# Tuning a minibinder against a Kordiimonas gamma-glutamylcyclotransferase family protein

The target was a gamma-glutamylcyclotransferase family protein from Kordiimonas, or possibly one domain of it. Its site consisted mostly of strands carrying hydrophobic side chains, with some charged residues, nearby loops and a short stretch of helix.

Target sequence: MPSYIWIQAIMVERKIQVFFYGALMSSDVMQSLGIKRRAFAPAQISGYELIIGSSATLVDSGDGIVYGILANLTHTELKQVYESHTSSVGLAGYVPEPVLVQTRGGKVVASLTYIMPEVENAAPRPGYVEKILEAAKSYGFPAWYRTHIQRFLPQSEERVA

The starting minibinder had 82 residues and met this surface with two helices and a C-terminal loop.

Starting sequence: KKKKKDDDDDDNPERSSSEKDDIYIWWGYKFFKAARKLMRQLKKSRSPDDSDDDDEEFEREFQKQIQEAYQQFARFDAEDFQ

Every structure and outcome here was predicted by computer, and none came from an experiment. At each step, a script mutated the current lead, meaning the best binder design up to that point.

## Polar contacts and the C-terminal loop

Step 1 set p.Lys37Asp against the starting design, and the predicted binding advantage went to the variant. On binder helix 1, Lys37 had formed a salt bridge with target Asp60, hydrogen-bonded to the Gly47 backbone and rested against Gly47 and Tyr48. The shorter aspartate sat against target Ser46 and Gly47. Elsewhere, binder Trp26 reached target Glu97, while binder Ala34 and Leu38 lost target Val99 and Gln102, respectively. The helix may have settled in a way that outweighed the lost salt bridge. This became the current lead.

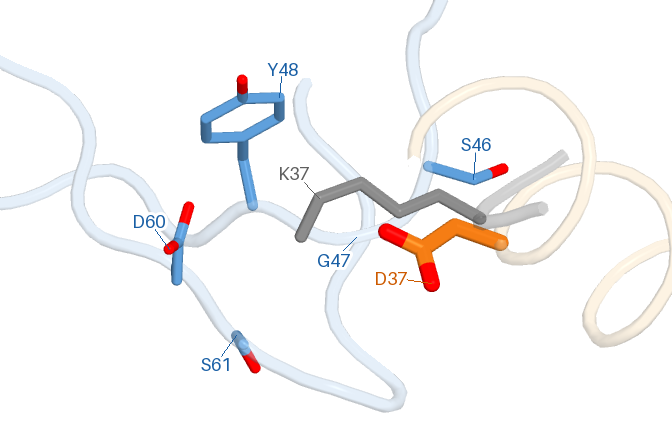
Close-up of p.Lys37Asp, with the old side chain gray, the new one orange, and target Ser46, Gly47, Tyr48, Asp60 and Ser61 blue. In every panel, a dashed line is a polar contact in that particular model; a bond that most other predictions lack is treated as absent in the text.

In step 2, p.Arg75Asn/p.Glu79Asp/p.Phe81Leu did not appreciably alter predicted affinity. Binder Asn75 made a backbone hydrogen bond to target Arg14, which the arginine had only grazed, and Asp79 lost a faint contact with target His75. Binder Phe81 had covered target Pro96, Pro98 and Leu112, whereas leucine just reached Pro96. Gains and losses may have cancelled, and the current lead stayed.

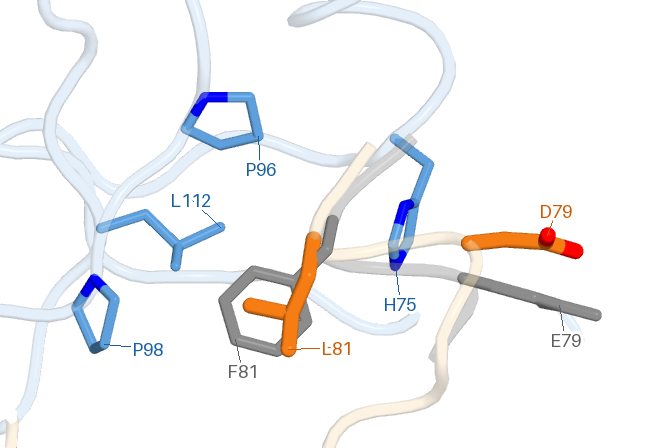
The p.Phe81Leu and p.Glu79Asp mutations beside target His75, Pro96, Pro98 and Leu112.

Grafting p.Gln65Glu onto the current lead in step 3 left its modelled grip about the same. Gln65, on binder helix 2, had leaned on target Val108 and hydrogen-bonded to its backbone. Glutamate, whose charged side chain cannot donate that bond, only brushed target Gly106 and Val108. The bond was apparently worth little, and the mutation was not kept.

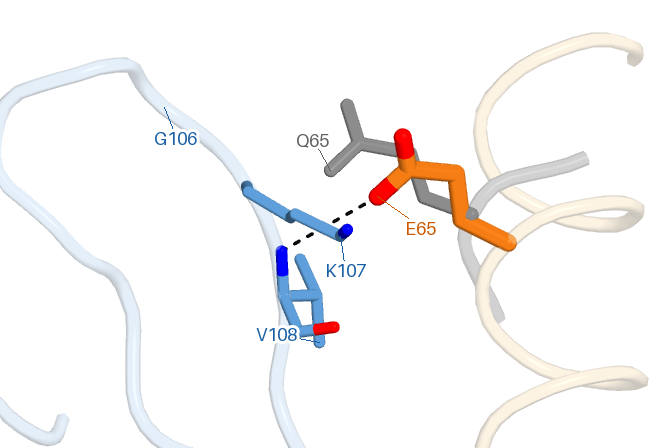
The p.Gln65Glu mutation with target Gly106, Lys107 and Val108.

For p.Lys44Glu in step 4, the calculation suggested essentially unchanged binding. Lys44 on binder helix 1 had paired with target Asp63, while glutamate found no lasting partner. Exposed salt bridges often add little because water solvates the separated charges well, which may have applied here. Lys44 stayed.

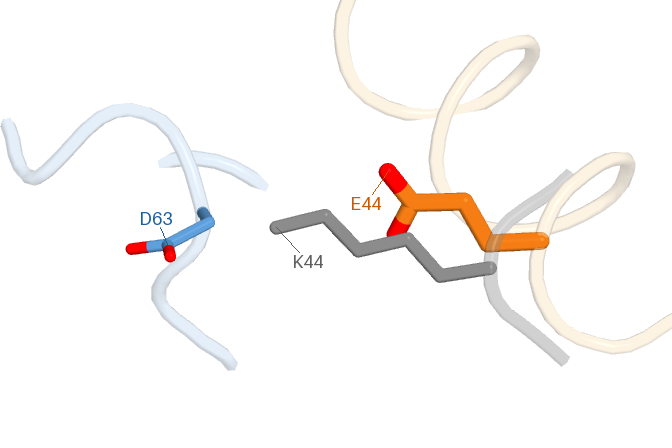
The p.Lys44Glu mutation with target Asp63.

## The helices over the target's strands

Against the current lead, p.Ala35Gly in step 5 likely lost on predicted binding. Both residues, on binder helix 1, made only glancing contact with target Leu100, and binder Arg75 even gained a backbone hydrogen bond to target Arg14. The contacts did not explain the loss, though glycine's flexibility could have destabilized the helix. Alanine was retained.

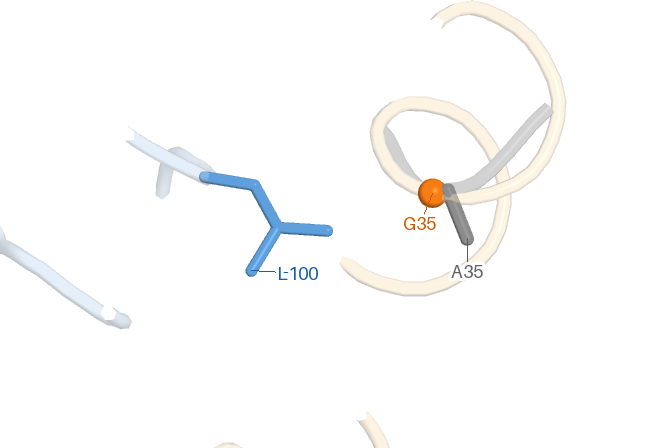
The p.Ala35Gly mutation next to target Leu100.

Under p.Ile66Ala in step 6, computed binding was impaired. Ile66 on binder helix 2 had hardly reached target Leu100, and the variant could not be placed reliably, so its contacts were unknown. Perhaps the larger side chain supported the binder's own fold. The mutation was dropped.

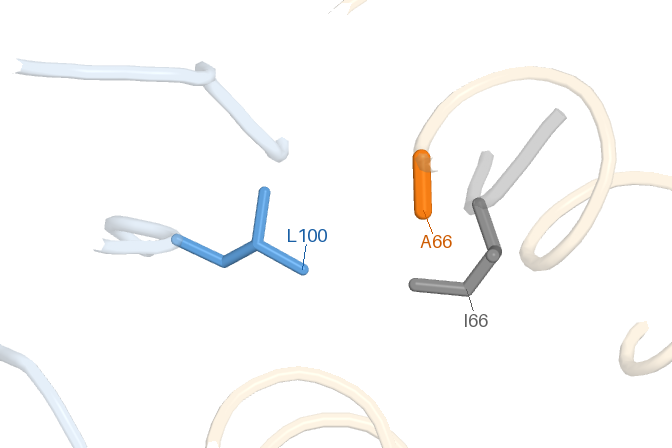
The p.Ile66Ala site next to target Leu100.

Step 7 compared p.Lys30Met with the current lead, and the variant had the predicted advantage. Lys30 on binder helix 1 had formed a salt bridge with target Glu97 and lain against Pro98. Methionine packed against both. Its flexible, uncharged chain plausibly covered this patch without the cost of stripping water from a charge. Met30 was carried forward alongside Asp37.

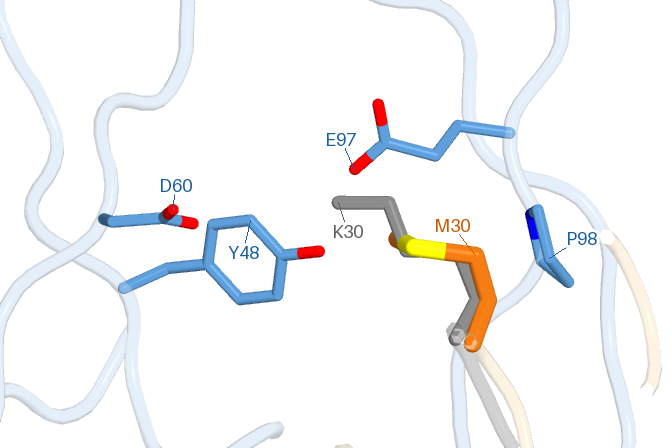
The p.Lys30Met mutation among target Tyr48, Asp60, Glu97 and Pro98.

## The rim and the hydrophobic center

In step 8, p.Leu42Ile/p.Arg75Glu/p.Glu79Phe sharply decreased predicted affinity. The original binder residues had only skimmed target Gln102, Arg14 and His75, respectively, and the variant gave no trustworthy bound arrangement. Such light contacts did not explain so large a loss, and no single mutation could be blamed. The set was discarded.

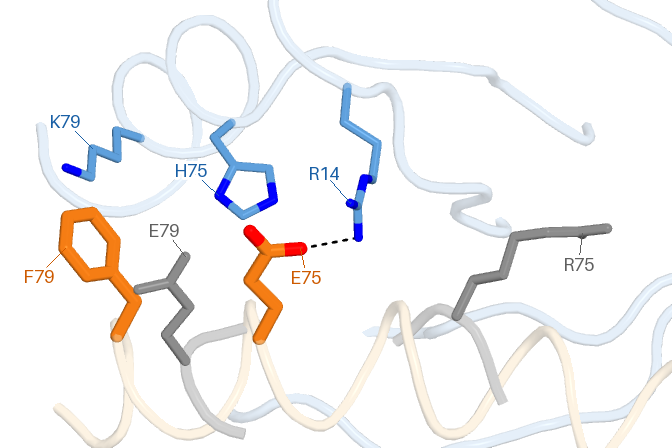
The p.Glu79Phe and p.Arg75Glu sites with target Arg14, His75 and Lys79.

Adding p.Trp27Met/p.Gln65Leu/p.Ala69Gln in step 9 greatly loosened the modelled grip. Binder Trp27 had rested on target Pro98 and Leu112, Gln65 had hydrogen-bonded to the target backbone at Gly106 and Val108, and Ala69 had sat against target Val109. The variant's position was too uncertain to read new contacts. Crowding where the small alanine had been was one possibility, but this step did not isolate it. The current lead stood.

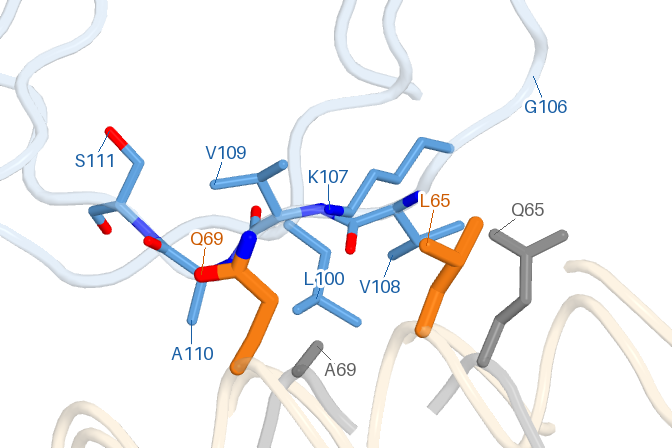
The p.Gln65Leu and p.Ala69Gln mutations, laid onto the earlier design's pose, with target Leu100 and Gly106 through Ser111.

Evaluating p.Phe31Leu in step 10 suggested far poorer predicted binding. Phe31 on binder helix 1 had pressed against target Leu100. Leucine touched both Leu100 and Pro98, but binder Met30 lost target Glu97. The aromatic ring may have filled space or braced the helix in a way leucine could not, so touching an extra neighbor was no guarantee of a better fit. Phe31 stayed.

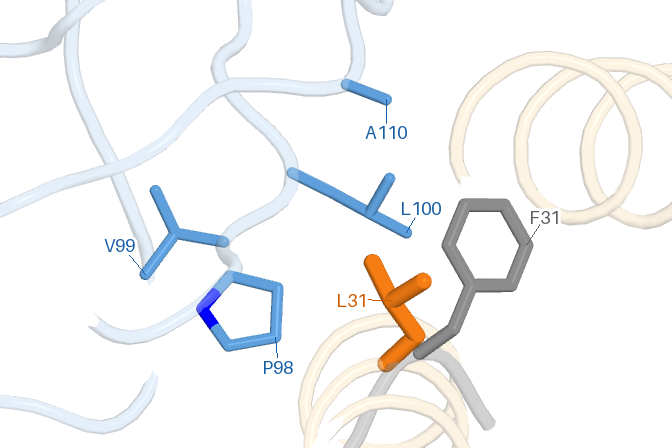
The p.Phe31Leu mutation with target Pro98, Val99, Leu100 and Ala110.

In step 11, p.Ala35Phe/p.Lys44His/p.Asp80Ile was predicted to lose heavily to the current lead. Binder Ala35 had lightly touched target Leu100, while Lys44 and Asp80 had formed salt bridges with target Asp63 and Arg14, respectively. No dependable complex emerged. Added bulk at binder position 35, lost charge pairs or both could have contributed, and none of the mutations was kept.

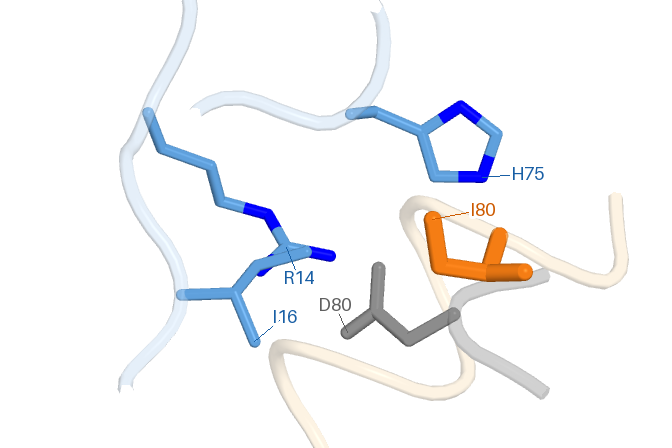
The p.Asp80Ile mutation, laid onto the earlier design's pose, with target Arg14, Ile16 and His75.

Computed binding was preserved under p.Leu42Val in step 12. Leucine and valine alike only grazed target Gln102 from binder helix 1, so there seemed little to gain or lose. The current lead kept leucine.

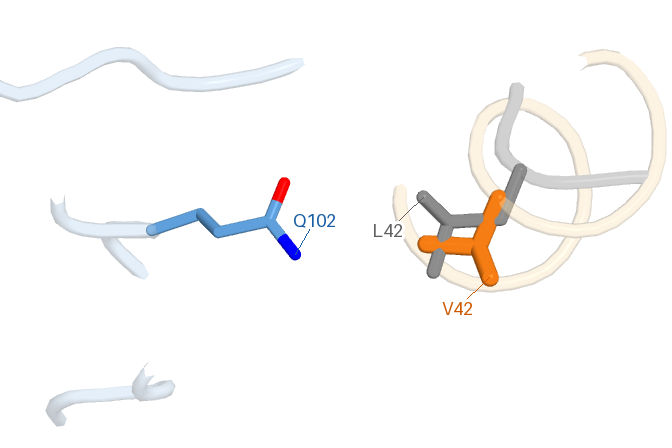
The p.Leu42Val mutation beside target Gln102.

## Helix 2 and the loop beyond it

Step 13 matched p.Phe73Tyr against the current lead, and the prediction was a tie. Phe73 on binder helix 2 had contacted target Ala110, and tyrosine reached Pro98 as well. The added hydroxyl appeared to be tolerated without helping, and it was not adopted.

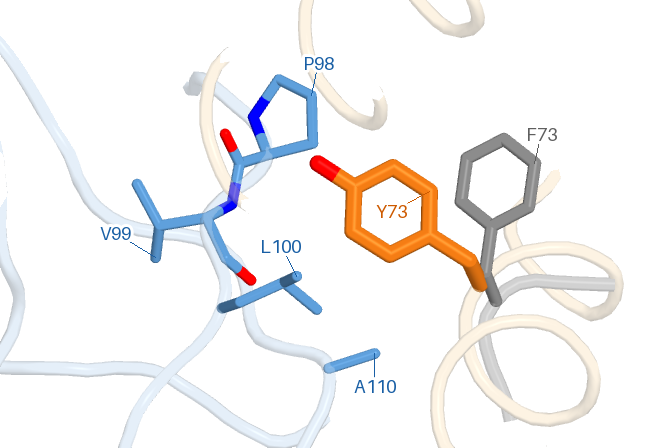
The p.Phe73Tyr mutation with target Pro98, Val99, Leu100 and Ala110.

In step 14, p.Trp27Met/p.Phe76Met/p.Asp80Trp greatly increased predicted affinity. In the binder loop, Asp80 gave up its salt bridge with target Arg14, and the new tryptophan spread across target Ile16, Thr74, His75, Leu78 and Leu112. Binder Met76 kept the phenylalanine's contacts with target Ile16 and Ser111 but exchanged Leu112 for Ala110. On helix 1, Met27 made no stable contact where Trp27 had met target Pro98 and Leu112. Binder Gln41 also gained target Ser46, and Met30 lost target Glu97.

Covering a largely hydrophobic patch with a broad indole ring was an attractive explanation, but the credit belonged to the whole set. All three mutations entered the current lead.

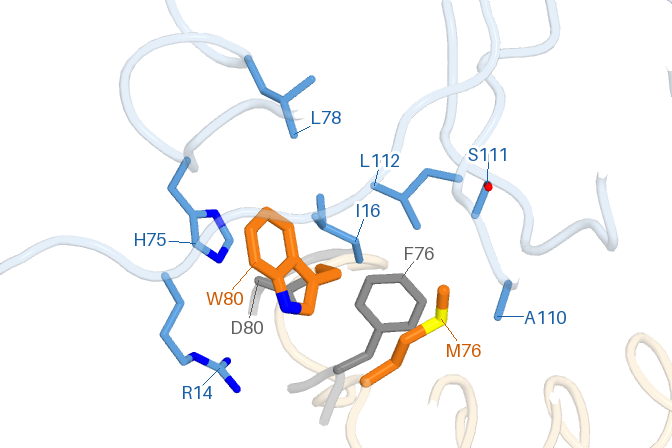
The p.Asp80Trp and p.Phe76Met mutations among target Arg14, Ile16, His75, Leu78, Ala110, Ser111 and Leu112.

Introducing p.Phe73Leu in step 15 left the modelled grip roughly unchanged. The binder's ring had lain against target Pro98 and Ala110, which leucine scarcely reached, while binder Gln65 picked up target Lys107. Together with the tyrosine result, this suggested a forgiving position. Phe73 remained.

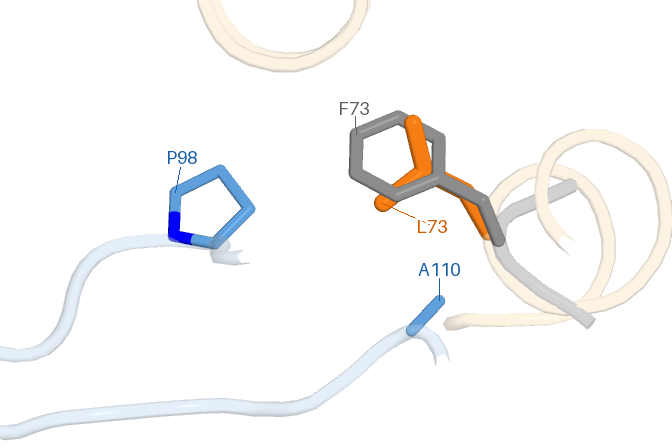
The p.Phe73Leu mutation beside target Pro98 and Ala110.

For p.Gln65Leu alone in step 16, the calculation suggested better binding. Leucine gave up the glutamine's hydrogen bond to the backbone of target Val108 but still packed against that residue, and binder Phe73 lost target Ala110. A nonpolar partner probably suited the valine, and glutamate had already suggested that the bond was dispensable. Leu65 joined the current lead. With Met27 also accepted, suspicion for step 9 fell on p.Ala69Gln, although it was never tested alone and the backgrounds differed.

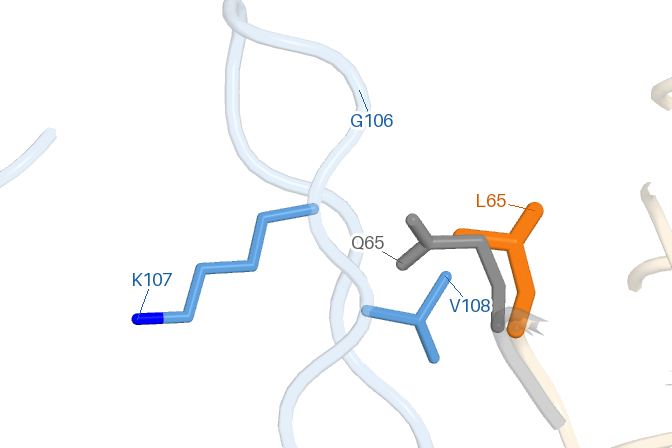
The p.Gln65Leu mutation with target Gly106, Lys107 and Val108.

## The binding face of helix 1

Against the current lead, p.Trp26Tyr in step 17 likely lost by a wide margin on predicted binding. Binder Trp26 had spanned target Glu97 and Pro98, whereas tyrosine reached only Pro98. Binder Phe73 regained target Ala110, evidently without making up the difference. The breadth of the indole seemed to matter, and Trp26 was retained.

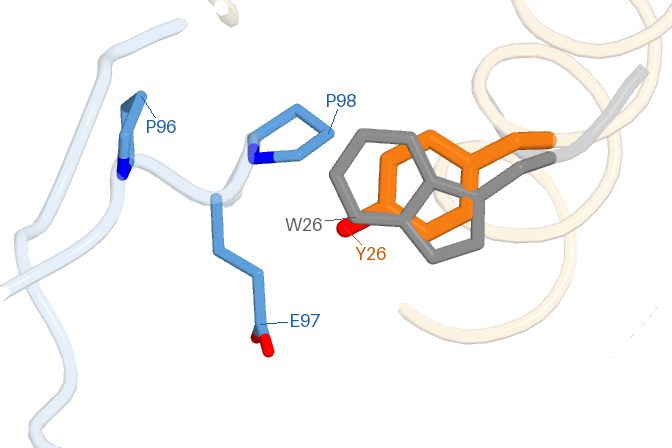
The p.Trp26Tyr mutation with target Pro96, Glu97 and Pro98.

Under the reversion p.Asp37Lys in step 18, computed binding was severely impaired. Binder Asp37 had rested on target Ser46 and Gly47. Lysine kept Gly47, recovering the hydrogen bond to its backbone and the salt bridge with target Asp60. Binder Phe31 gained target Pro98 and Ala110, and Ala34 gained target Val99. However, binder Lys33 lost its own bridge to target Asp60, Trp26 lost target Glu97, and Phe73 lost target Pro98. As in step 1, lysine seemed to favor a less productive seating of the helix. Asp37 stayed.

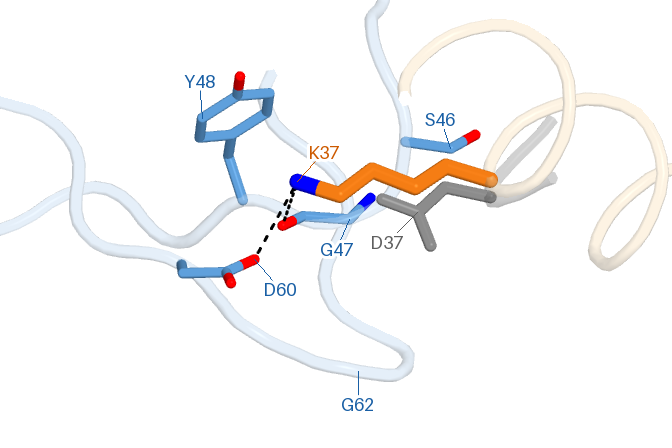
The p.Asp37Lys mutation among target Ser46, Gly47, Tyr48, Asp60 and Gly62.

## The whole interface

The best design overall came from step 16 and carried p.Trp27Met/p.Lys30Met/p.Lys37Asp/p.Gln65Leu/p.Phe76Met/p.Asp80Trp. It was predicted to bind far better than the start, with a confidently modelled interface.

Final sequence: KKKKKDDDDDDNPERSSSEKDDIYIWMGYMFFKAARDLMRQLKKSRSPDDSDDDDEEFEREFQKLIQEAYQQFARMDAEWFQ

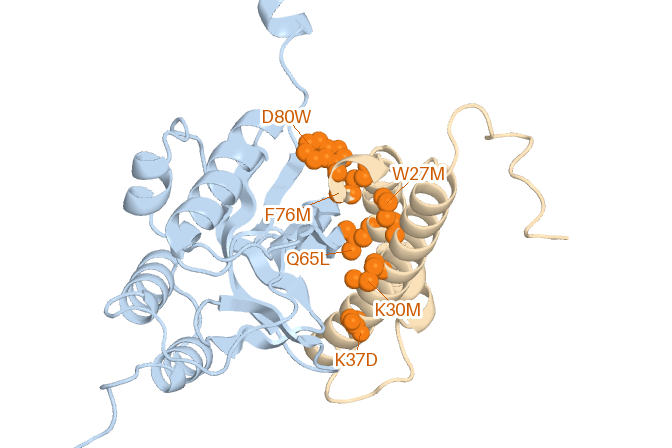
The final complex, with the target pale blue, the binder pale orange and side chains that differ from the start as orange spheres.

The predictions favored broad hydrophobic coverage of the target's strands. On binder helix 1, that meant a large indole at 26 and methionine at 30 over target Glu97 and Pro98, plus phenylalanine at 31 on target Leu100. Around target Val108, they favored leucine at binder position 65, accompanied by Leu38 and the small Ala69. In the binder loop, Met76 and Trp80, favored as a set with Met27, covered the patch around target Ile16, while Phe81 lay across target Pro96 to Pro98 and Leu112.

At the polar edge, the predictions preferred aspartate to lysine at binder position 37. The final model paired binder Lys33 with target Asp60, and binder Arg40 and Gln72 hydrogen-bonded to the target backbone at Gly62 and Ala110, though none of these was mutated. Binder positions 42, 44 and 73 tolerated the single substitutions tried.

The predictions argued against smaller side chains at binder positions 26, 31 and 66, glycine at 35 and, more tentatively, extra bulk at 35 or 69. They also argued against keeping a salt bridge or hydrogen bond for its own sake, since the preferred residues at 30, 37 and 65 each gave up a polar interaction.